# Nanobody variants against a phage gp6-like head-tail connector protein

The target was a phage gp6-like head-tail connector protein from Bacillota.

Target sequence: MTDLVKVKKDFITLSSLSEEEAGKYESLIYMETEYINSLLKNDGDENKNTVVFLCAARAYYQYVLTNQSEGITSFKAGDVSYSIDTSSNLENAKAICNFAFEQCTSLIKDKGFAFEAV

Starting nanobody, numbered sequentially along the chain: QVQLQESGGGLVQPGGSLRLSCAASGSSIIFDVVGWYRQDPGKGRELVALILKDGTPYYAGSVKGRFTISRDNAKNTVYLEMSSLKPEDTAVYYCNAYVISPSTGQQSFWGQGTQVTVSS

The predicted pose of the binder on its target:
């Protein structure tokens, strides 16, 4: 069974949320963790540090997507300083998630599908 | 062809410091993510730190406060400054650079590793 305390700790590190605020996302953390666990080749790999981090990175990507996507619409106005910062948060979250997945490709049954599900 | 070369490893006493470098050659690509990993023989690699294109850093809990990652895009080099080193920091340290290309998808490049040994 995946250690969700470790996943939440990595999610807090990535999101910079307080423990209290991060608690609002425990269902998201659980769902992403359960999804990744369903893709693992071997039982027991769910607690490897790279898998734990992948679970947290995916949860963080979904958090950013639902809470910070407003910045992408600011690109349409052509003013860049504030909008780029918001767009960078989403791009950064995606880059982290993809980076984490690349560390787990040997452990995952369906590499391409897991990437697209994010 | 992109090549990554780590340097700065060595033998150091507990409490000591080292600075690792990861220099990219063969391309002027600005990587989306660069990370430092470490690995004991026979074990999986552990993420130590990563740094994003805009310079935003992230650290594993085990090294937070002791390690600092930074990047110099003009020199195509990423640094890991390690202080207050402990015997459990002993490992081969690898850098990994990752880029997303709109035309070719995602690409990842690994260095060959540099040994860090923390021992009396």
């Amino acid at each position: 069974m995946t250690d969700l305390v470790k996943v939440k700790k990595d999610f807090i590190t990535l999101s910079s949320l307080s423990e209290e605020e991060a608690g609002k996302y425990e269902s998201l953390i659980y769902m992403e963790t359960e999804y990744i666990n369903s893709l693992l080749k071997n039982d027991g790999d769910e607690n490897k540090n790279t898998v734990v981090f992948l679970c947290a990175a995916r949860a963080y990507y979904q958090y950013v997507l639902t809470n910070q996507s407003e910045g992408i619409t600011s690109f349409k106005a052509g003013d860049v300083s504030y909008s780029i910062d918001t767009s960078s948060n989403l791009e950064n979250a995606k880059a982290i998630c993809n980076f984490a997945f690349e560390q787990c490709t040997s452990l995952i049954k369906d590499k391409g599908f897991a990437f697209e599900a994010v | 062809q992109v090549q990554l070369q780590e340097s700065g490893g060595g033998l150091v006493q507990p409490g000591g410091s080292l600075r690792l470098s990861c220099a990219a050659s063969g391309s002027s690509i600005i990587f989306d993510v660069v990370g430092w990993y470490r690995q004991d023989p026979g074990k999986g690699r552990e993420l130590v730190a990563l740094i994003l294109k805009d310079g935003t850093p992230y650290y594993a809990g085990s090294v937070k406060g002791r390690f600092t990652i930074s990047r110099d895009n003009a020199k195509n080099t990423v640094y890991l400054e390690m202080s207050s080193l402990k015997p459990e920091d002993t490992a081969v340290y690898y850098c990994n650079a990752y880029v997303i290309s709109p035309s070719t998808g995602q690409q990842s490049f690994w260095g060959q590793g540099t040994q860090v040994t923390v021992s009396s």

Nothing was measured in the lab: the structures were computed, and each effect was judged from how a prediction model rated the interface.

## I100P

Changing I100 to proline in the nanobody's CDR3 improved predicted binding. The model had been unable to place the starting design on the target with confidence, so there were no earlier contacts to compare. P100 itself made no consistent contact, which suggests an indirect effect: proline restricts the backbone and may have favored a useful loop shape. This mutant became the baseline.

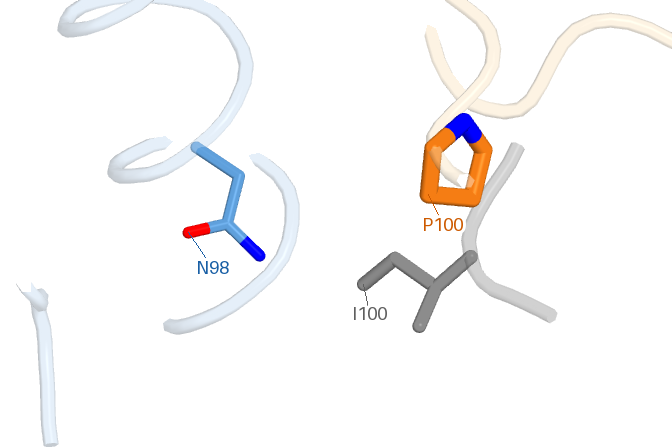
I100P near target N98, with the old side chain in gray, the new one in orange and target residues in blue. In every panel, a dashed line is a polar contact in that particular model; the text follows the consensus of the predictions, so the two can differ.

## Y98F

With Y98F, also in CDR3, computed binding went down. The baseline tyrosine lay against N98, F99 and E102 on a target helix, whereas the mutant could not be placed reliably. Phenylalanine keeps the ring and lacks only the hydroxyl, which might suit the polar N98 and E102, although no hydrogen bond from it was seen. Tyrosine was retained.

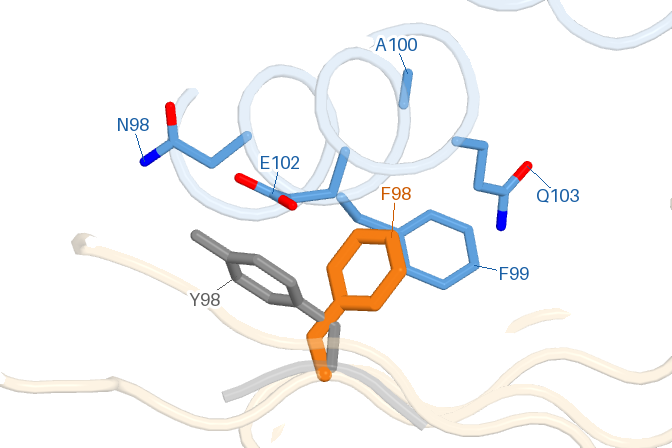
Y98F laid onto the baseline's pose, with target N98, F99, E102 and Q103.

## L52D + D54M

The CDR2 pair L52D + D54M was predicted to bind far worse. Nanobody L52 had rested against target N92, which D54 only grazed, and the mutant had no dependable binding mode. Putting a charge in place of a packed leucine is a plausible cause, but the methionine arrived with it and could have contributed. Neither change was kept.

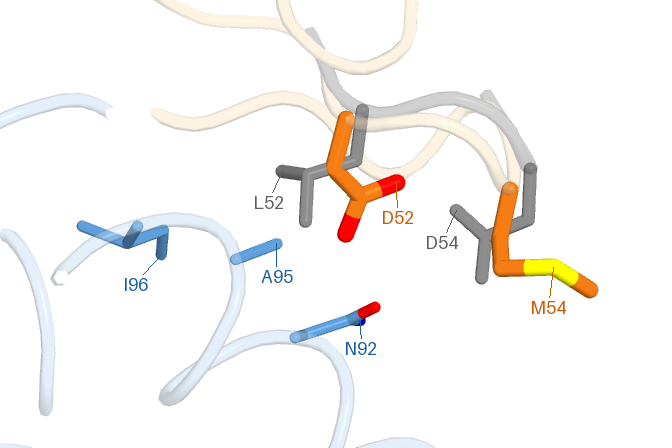
L52D + D54M laid onto the baseline's pose, with target N92, A95 and I96.

## D54S + Y98F

Combining D54S in CDR2 with Y98F in CDR3 left predicted binding about unchanged. S54 brushed target N92 as the aspartate had, and F98 covered the same N98, F99 and E102 as the tyrosine. The ring could therefore make these contacts without its hydroxyl. Serine may have offset the cost seen with Y98F alone, but the contacts did not show how. The baseline remained I100P.

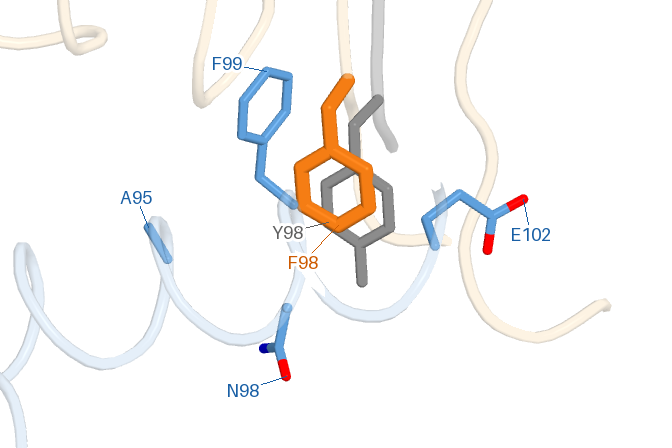
Y98F in the double mutant, with target A95, N98, F99 and E102.

## L52F + Y59E

Computed binding fell sharply with L52F + Y59E, both in CDR2. In the baseline, L52 sat against target N92 and Y59 made only glancing contact with target T13; the mutant's position on the target was uncertain. A bulky ring at 52 might not have fitted, or the new charge at 59 might have disturbed the loop. The pair could not distinguish these possibilities and was dropped.

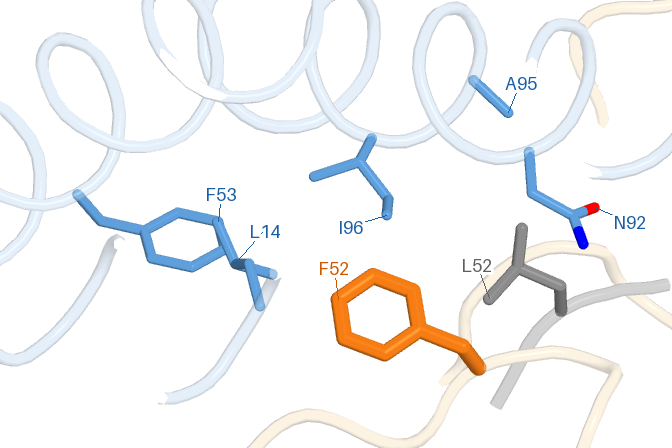
L52F with target L14, F53, N92, A95 and I96.

## D54K + Y58H

Another CDR2 pair, D54K + Y58H, greatly improved predicted binding. Nanobody Y58 had leaned on target L14 and I96. The smaller histidine gave up I96 but stayed against L14 and formed a hydrogen bond to its backbone. K54, meanwhile, lost the aspartate's faint touch on target N92 and found no stable partner.

An imidazole can both pack against a leucine and hydrogen-bond to the main chain, so H58 looked the likelier source of the gain, although this mutant did not isolate it. The baseline became I100P + D54K + Y58H.

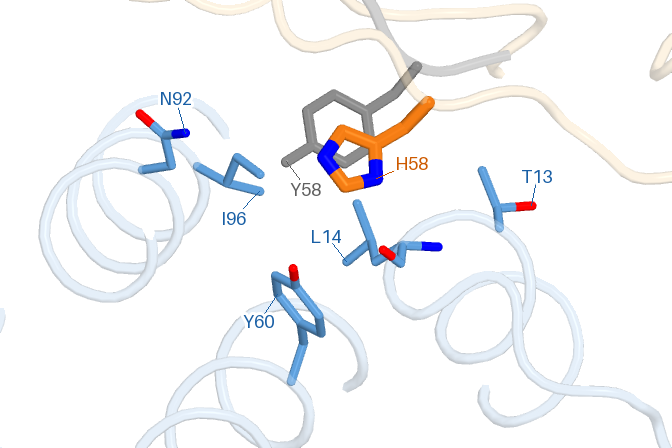
Y58H with target T13, L14, Y60, N92 and I96.

## Y98F with K54 and H58

On this baseline, Y98F reduced predicted binding by a large margin. The CDR3 tyrosine had still been lying across target N98, F99 and E102, and without its hydroxyl the model again failed to settle on a complex. The CDR2 changes had not made the substitution tolerable, though the contacts did not explain so large a loss. Y98 stayed.

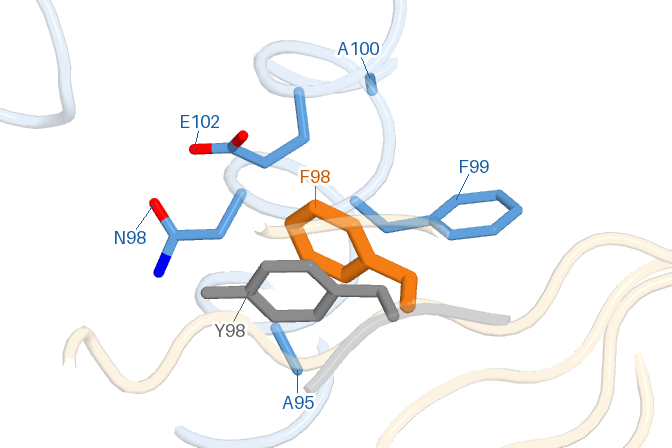
Y98F laid onto the baseline's pose, with target A95, N98, F99 and E102.

## L52I

The L52I mutant was predicted to bind much worse. In the baseline, this CDR2 leucine now touched both N92 and I96, a turn apart on the target helix, but the isoleucine version could not be positioned reliably. The two side chains have the same size and similar hydrophobicity, so shape probably mattered: isoleucine branches closer to the backbone. The change was discarded.

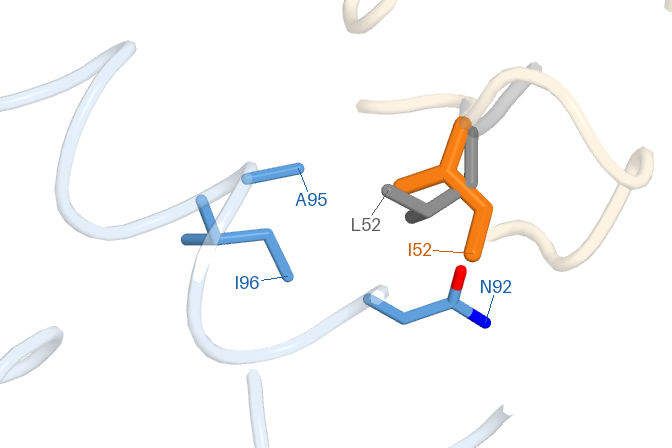
L52I laid onto the baseline's pose, with target N92, A95 and I96.

## L52S

Serine at the same position, L52S, also sent computed binding far down. No trustworthy complex emerged to replace the one in which leucine met target N92 and I96. Serine is short and polar, and presumably could not supply the nonpolar surface that leucine offered to I96. Leucine was kept.

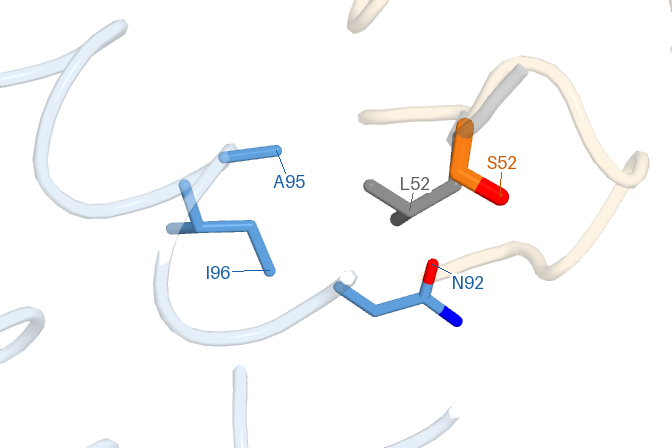
L52S laid onto the baseline's pose, with target N92, A95 and I96.

## L50I

For L50I, at the start of CDR2, predicted binding was strongly reduced. Nanobody L50 had been nestled against target I96, and the mutant's placement became uncertain. As at position 52, merely moving the side chain's branch point was costly, which suggested that the two leucines fitted closely around I96. The baseline kept L50.

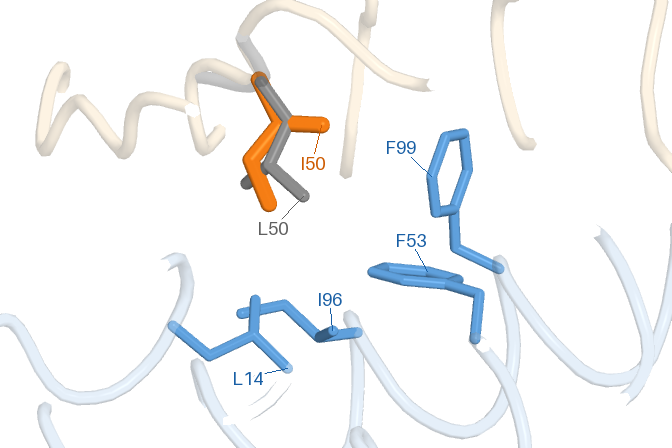
L50I laid onto the baseline's pose, with target L14, F53, I96 and F99.

## T56S + H58F

Together, the CDR2 changes T56S + H58F were predicted to bind far worse. S56 skimmed target N92 just as threonine had. F58 lay against target L14 and reached I96, much like the original tyrosine, but could not make histidine's hydrogen bond to the L14 backbone. Elsewhere, nanobody L50 lost contact with I96, while framework Y37 gained packing against target Q103.

The missing hydrogen bond and the lost L50 contact were the most plausible causes, although a contribution from T56S could not be excluded. Both changes were set aside.

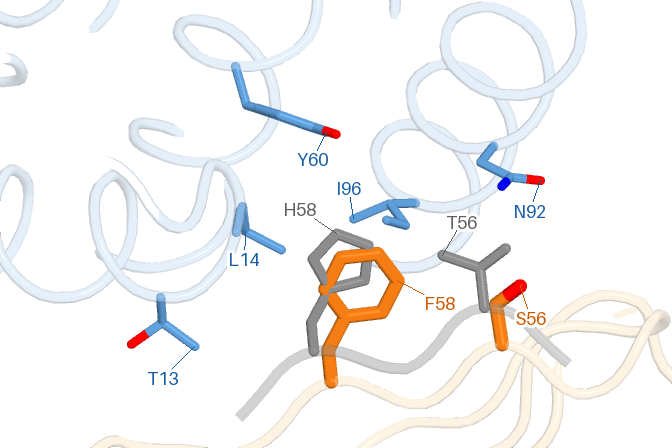
T56S + H58F with target T13, L14, Y60, N92 and I96.

## Y59W

Enlarging CDR2's Y59 to tryptophan lowered computed binding by a wide margin. Both rings made only marginal contact with target T13, so the contacts offered no explanation. Even a residue at the edge of the interface could evidently be sensitive to substitution, and the tyrosine stayed.

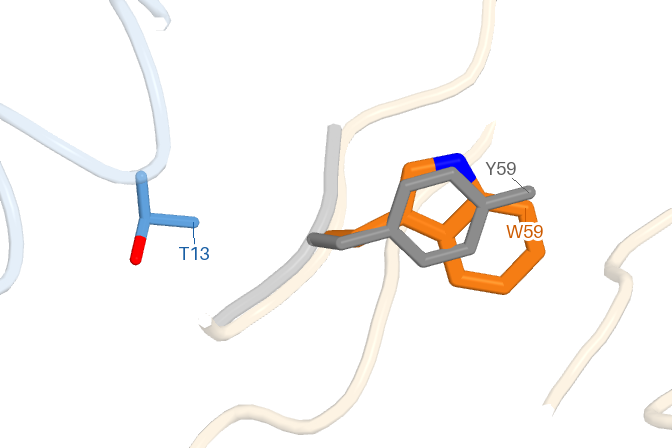
Y59W beside target T13.

## Q107R

With Q107R in CDR3, computed binding went up. The glutamine had already rested against target E102; arginine kept that contact and added a salt bridge to the carboxylate. Its long, positively charged side chain suited an acidic partner already within reach, and the ion pair probably accounted for the gain. The baseline became I100P + D54K + Y58H + Q107R.

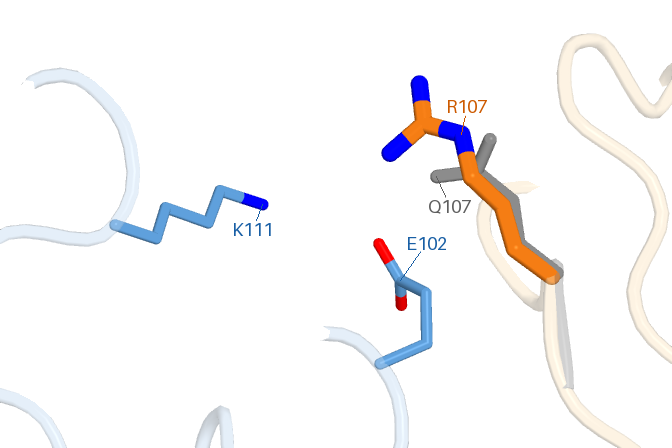
Q107R with target E102 and K111.

## Y98F with R107

Y98F reduced predicted binding in the R107 background as well. This time the complex stayed well defined, and F98 lay on target N98, F99 and E102 just as tyrosine had. The contacts therefore did not account for the loss. Still, tyrosine had been preferred whenever this change was made alone, and it remained in the baseline.

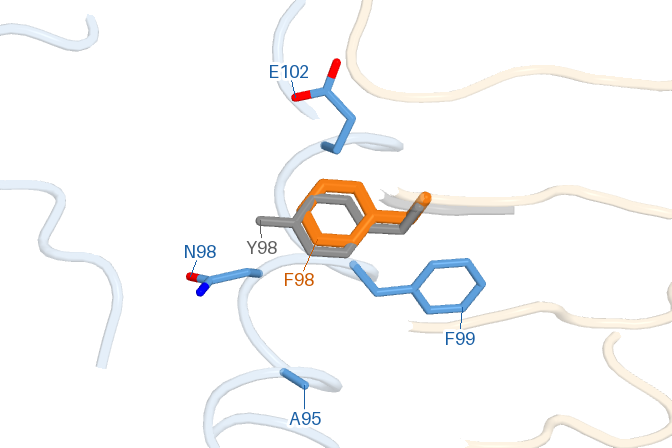
Y98F with target A95, N98, F99 and E102.

## L52F

Made on its own, L52F was predicted to bind far worse. The CDR2 leucine's packing against target N92 and I96 gave way to an uncertain placement. Phenylalanine was thus damaging without Y59E, at least on this baseline. With the isoleucine and serine results, this pointed to a site that needed leucine's particular size and shape, and L52 was retained.

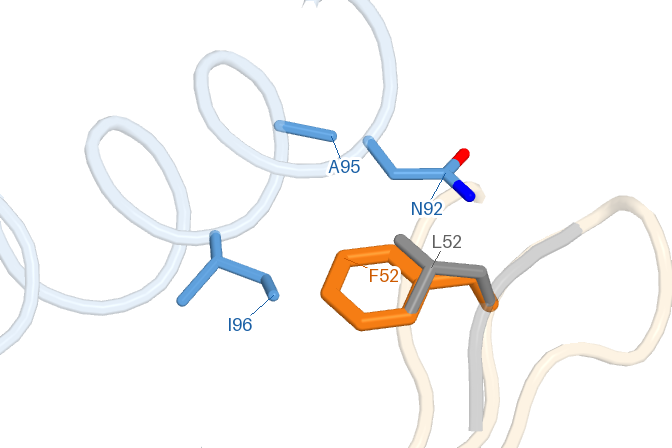
L52F laid onto the baseline's pose, with target N92, A95 and I96.

## Y98W

Tryptophan at CDR3 position 98 brought computed binding down. The larger ring kept tyrosine's contacts with target N98, F99 and E102 and extended to A95, while nanobody T56 gained a hydrogen bond to target N92. However, nanobody N96 lost its packing against target F99, and the R107 salt bridge to E102 disappeared. The indole may have gained its extra reach by displacing neighboring interactions. Y98W was not carried forward.

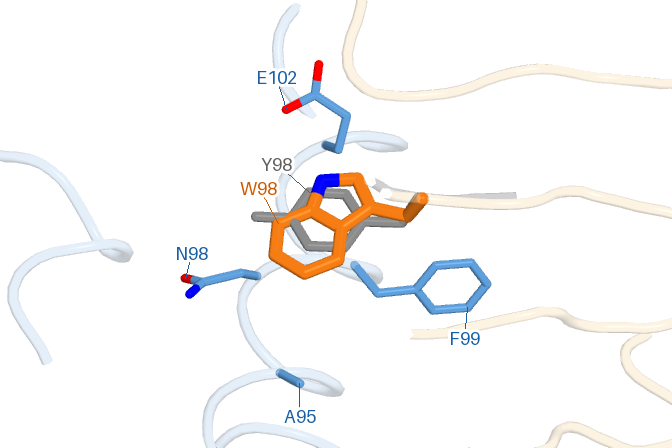
Y98W with target A95, N98, F99 and E102.

## K54D

Restoring the original CDR2 aspartate with K54D left predicted binding essentially unchanged. Lysine had had no consistent partner, whereas D54 formed a hydrogen bond to target N92, with no evident net benefit. Since reversing the charge mattered so little, the earlier gain from D54K + Y58H most likely belonged to the histidine. The baseline kept K54.

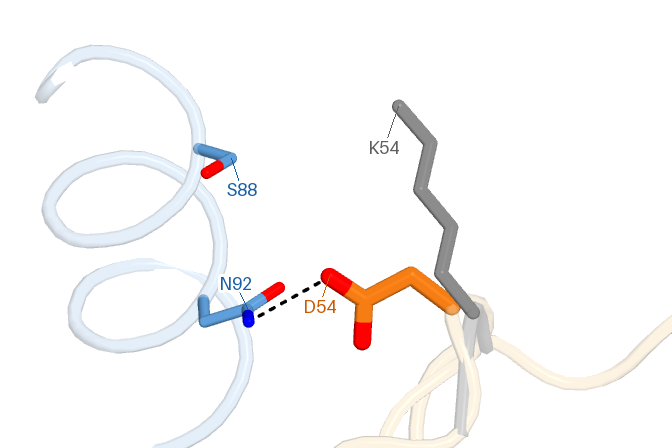
K54D with target S88 and N92.

## The resulting design

The best design was I100P + D54K + Y58H + Q107R. It was predicted to bind far better than the starting nanobody, and its interface was modelled with confidence.

Final sequence: QVQLQESGGGLVQPGGSLRLSCAASGSSIIFDVVGWYRQDPGKGRELVALILKKGTPHYAGSVKGRFTISRDNAKNTVYLEMSSLKPEDTAVYYCNAYVPSPSTGQRSFWGQGTQVTVSS

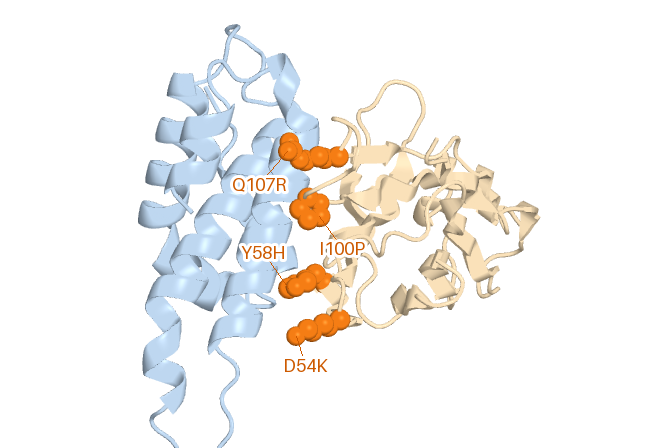
The final complex, with the target in pale blue, the nanobody in pale orange and side chains that differ from the start as orange spheres.

## What the predictions favor against this target

The predictions favored close packing along the target helix from N92 to Q103. Nanobody L50 and L52 met target I96, and both positions preferred leucine even to isoleucine. Target F99 was surrounded by nanobody V33, Y37, N96 and Y98. At position 98, tyrosine was the best ring tried, with phenylalanine matching it only in the company of D54S.

Polar interactions were favored at particular sites: histidine at nanobody position 58 for the backbone of target L14, and arginine at 107 for target E102. Proline was preferred to isoleucine at 100, apparently for an indirect reason, while position 54 accepted either lysine or aspartate.

The framework also contributed, although its contacts were never probed by substitution. Nanobody Y37 hydrogen-bonded to target Q103 and W110 lay against it, L47 met target F53, and R45 made a backbone hydrogen bond with target N49.

The predictions argued against reshaping the two CDR2 leucines, giving up the histidine's hydrogen bond, or placing tryptophan at 59 or 98. Additional contacts did not guarantee better computed binding, especially when existing ones were lost in exchange.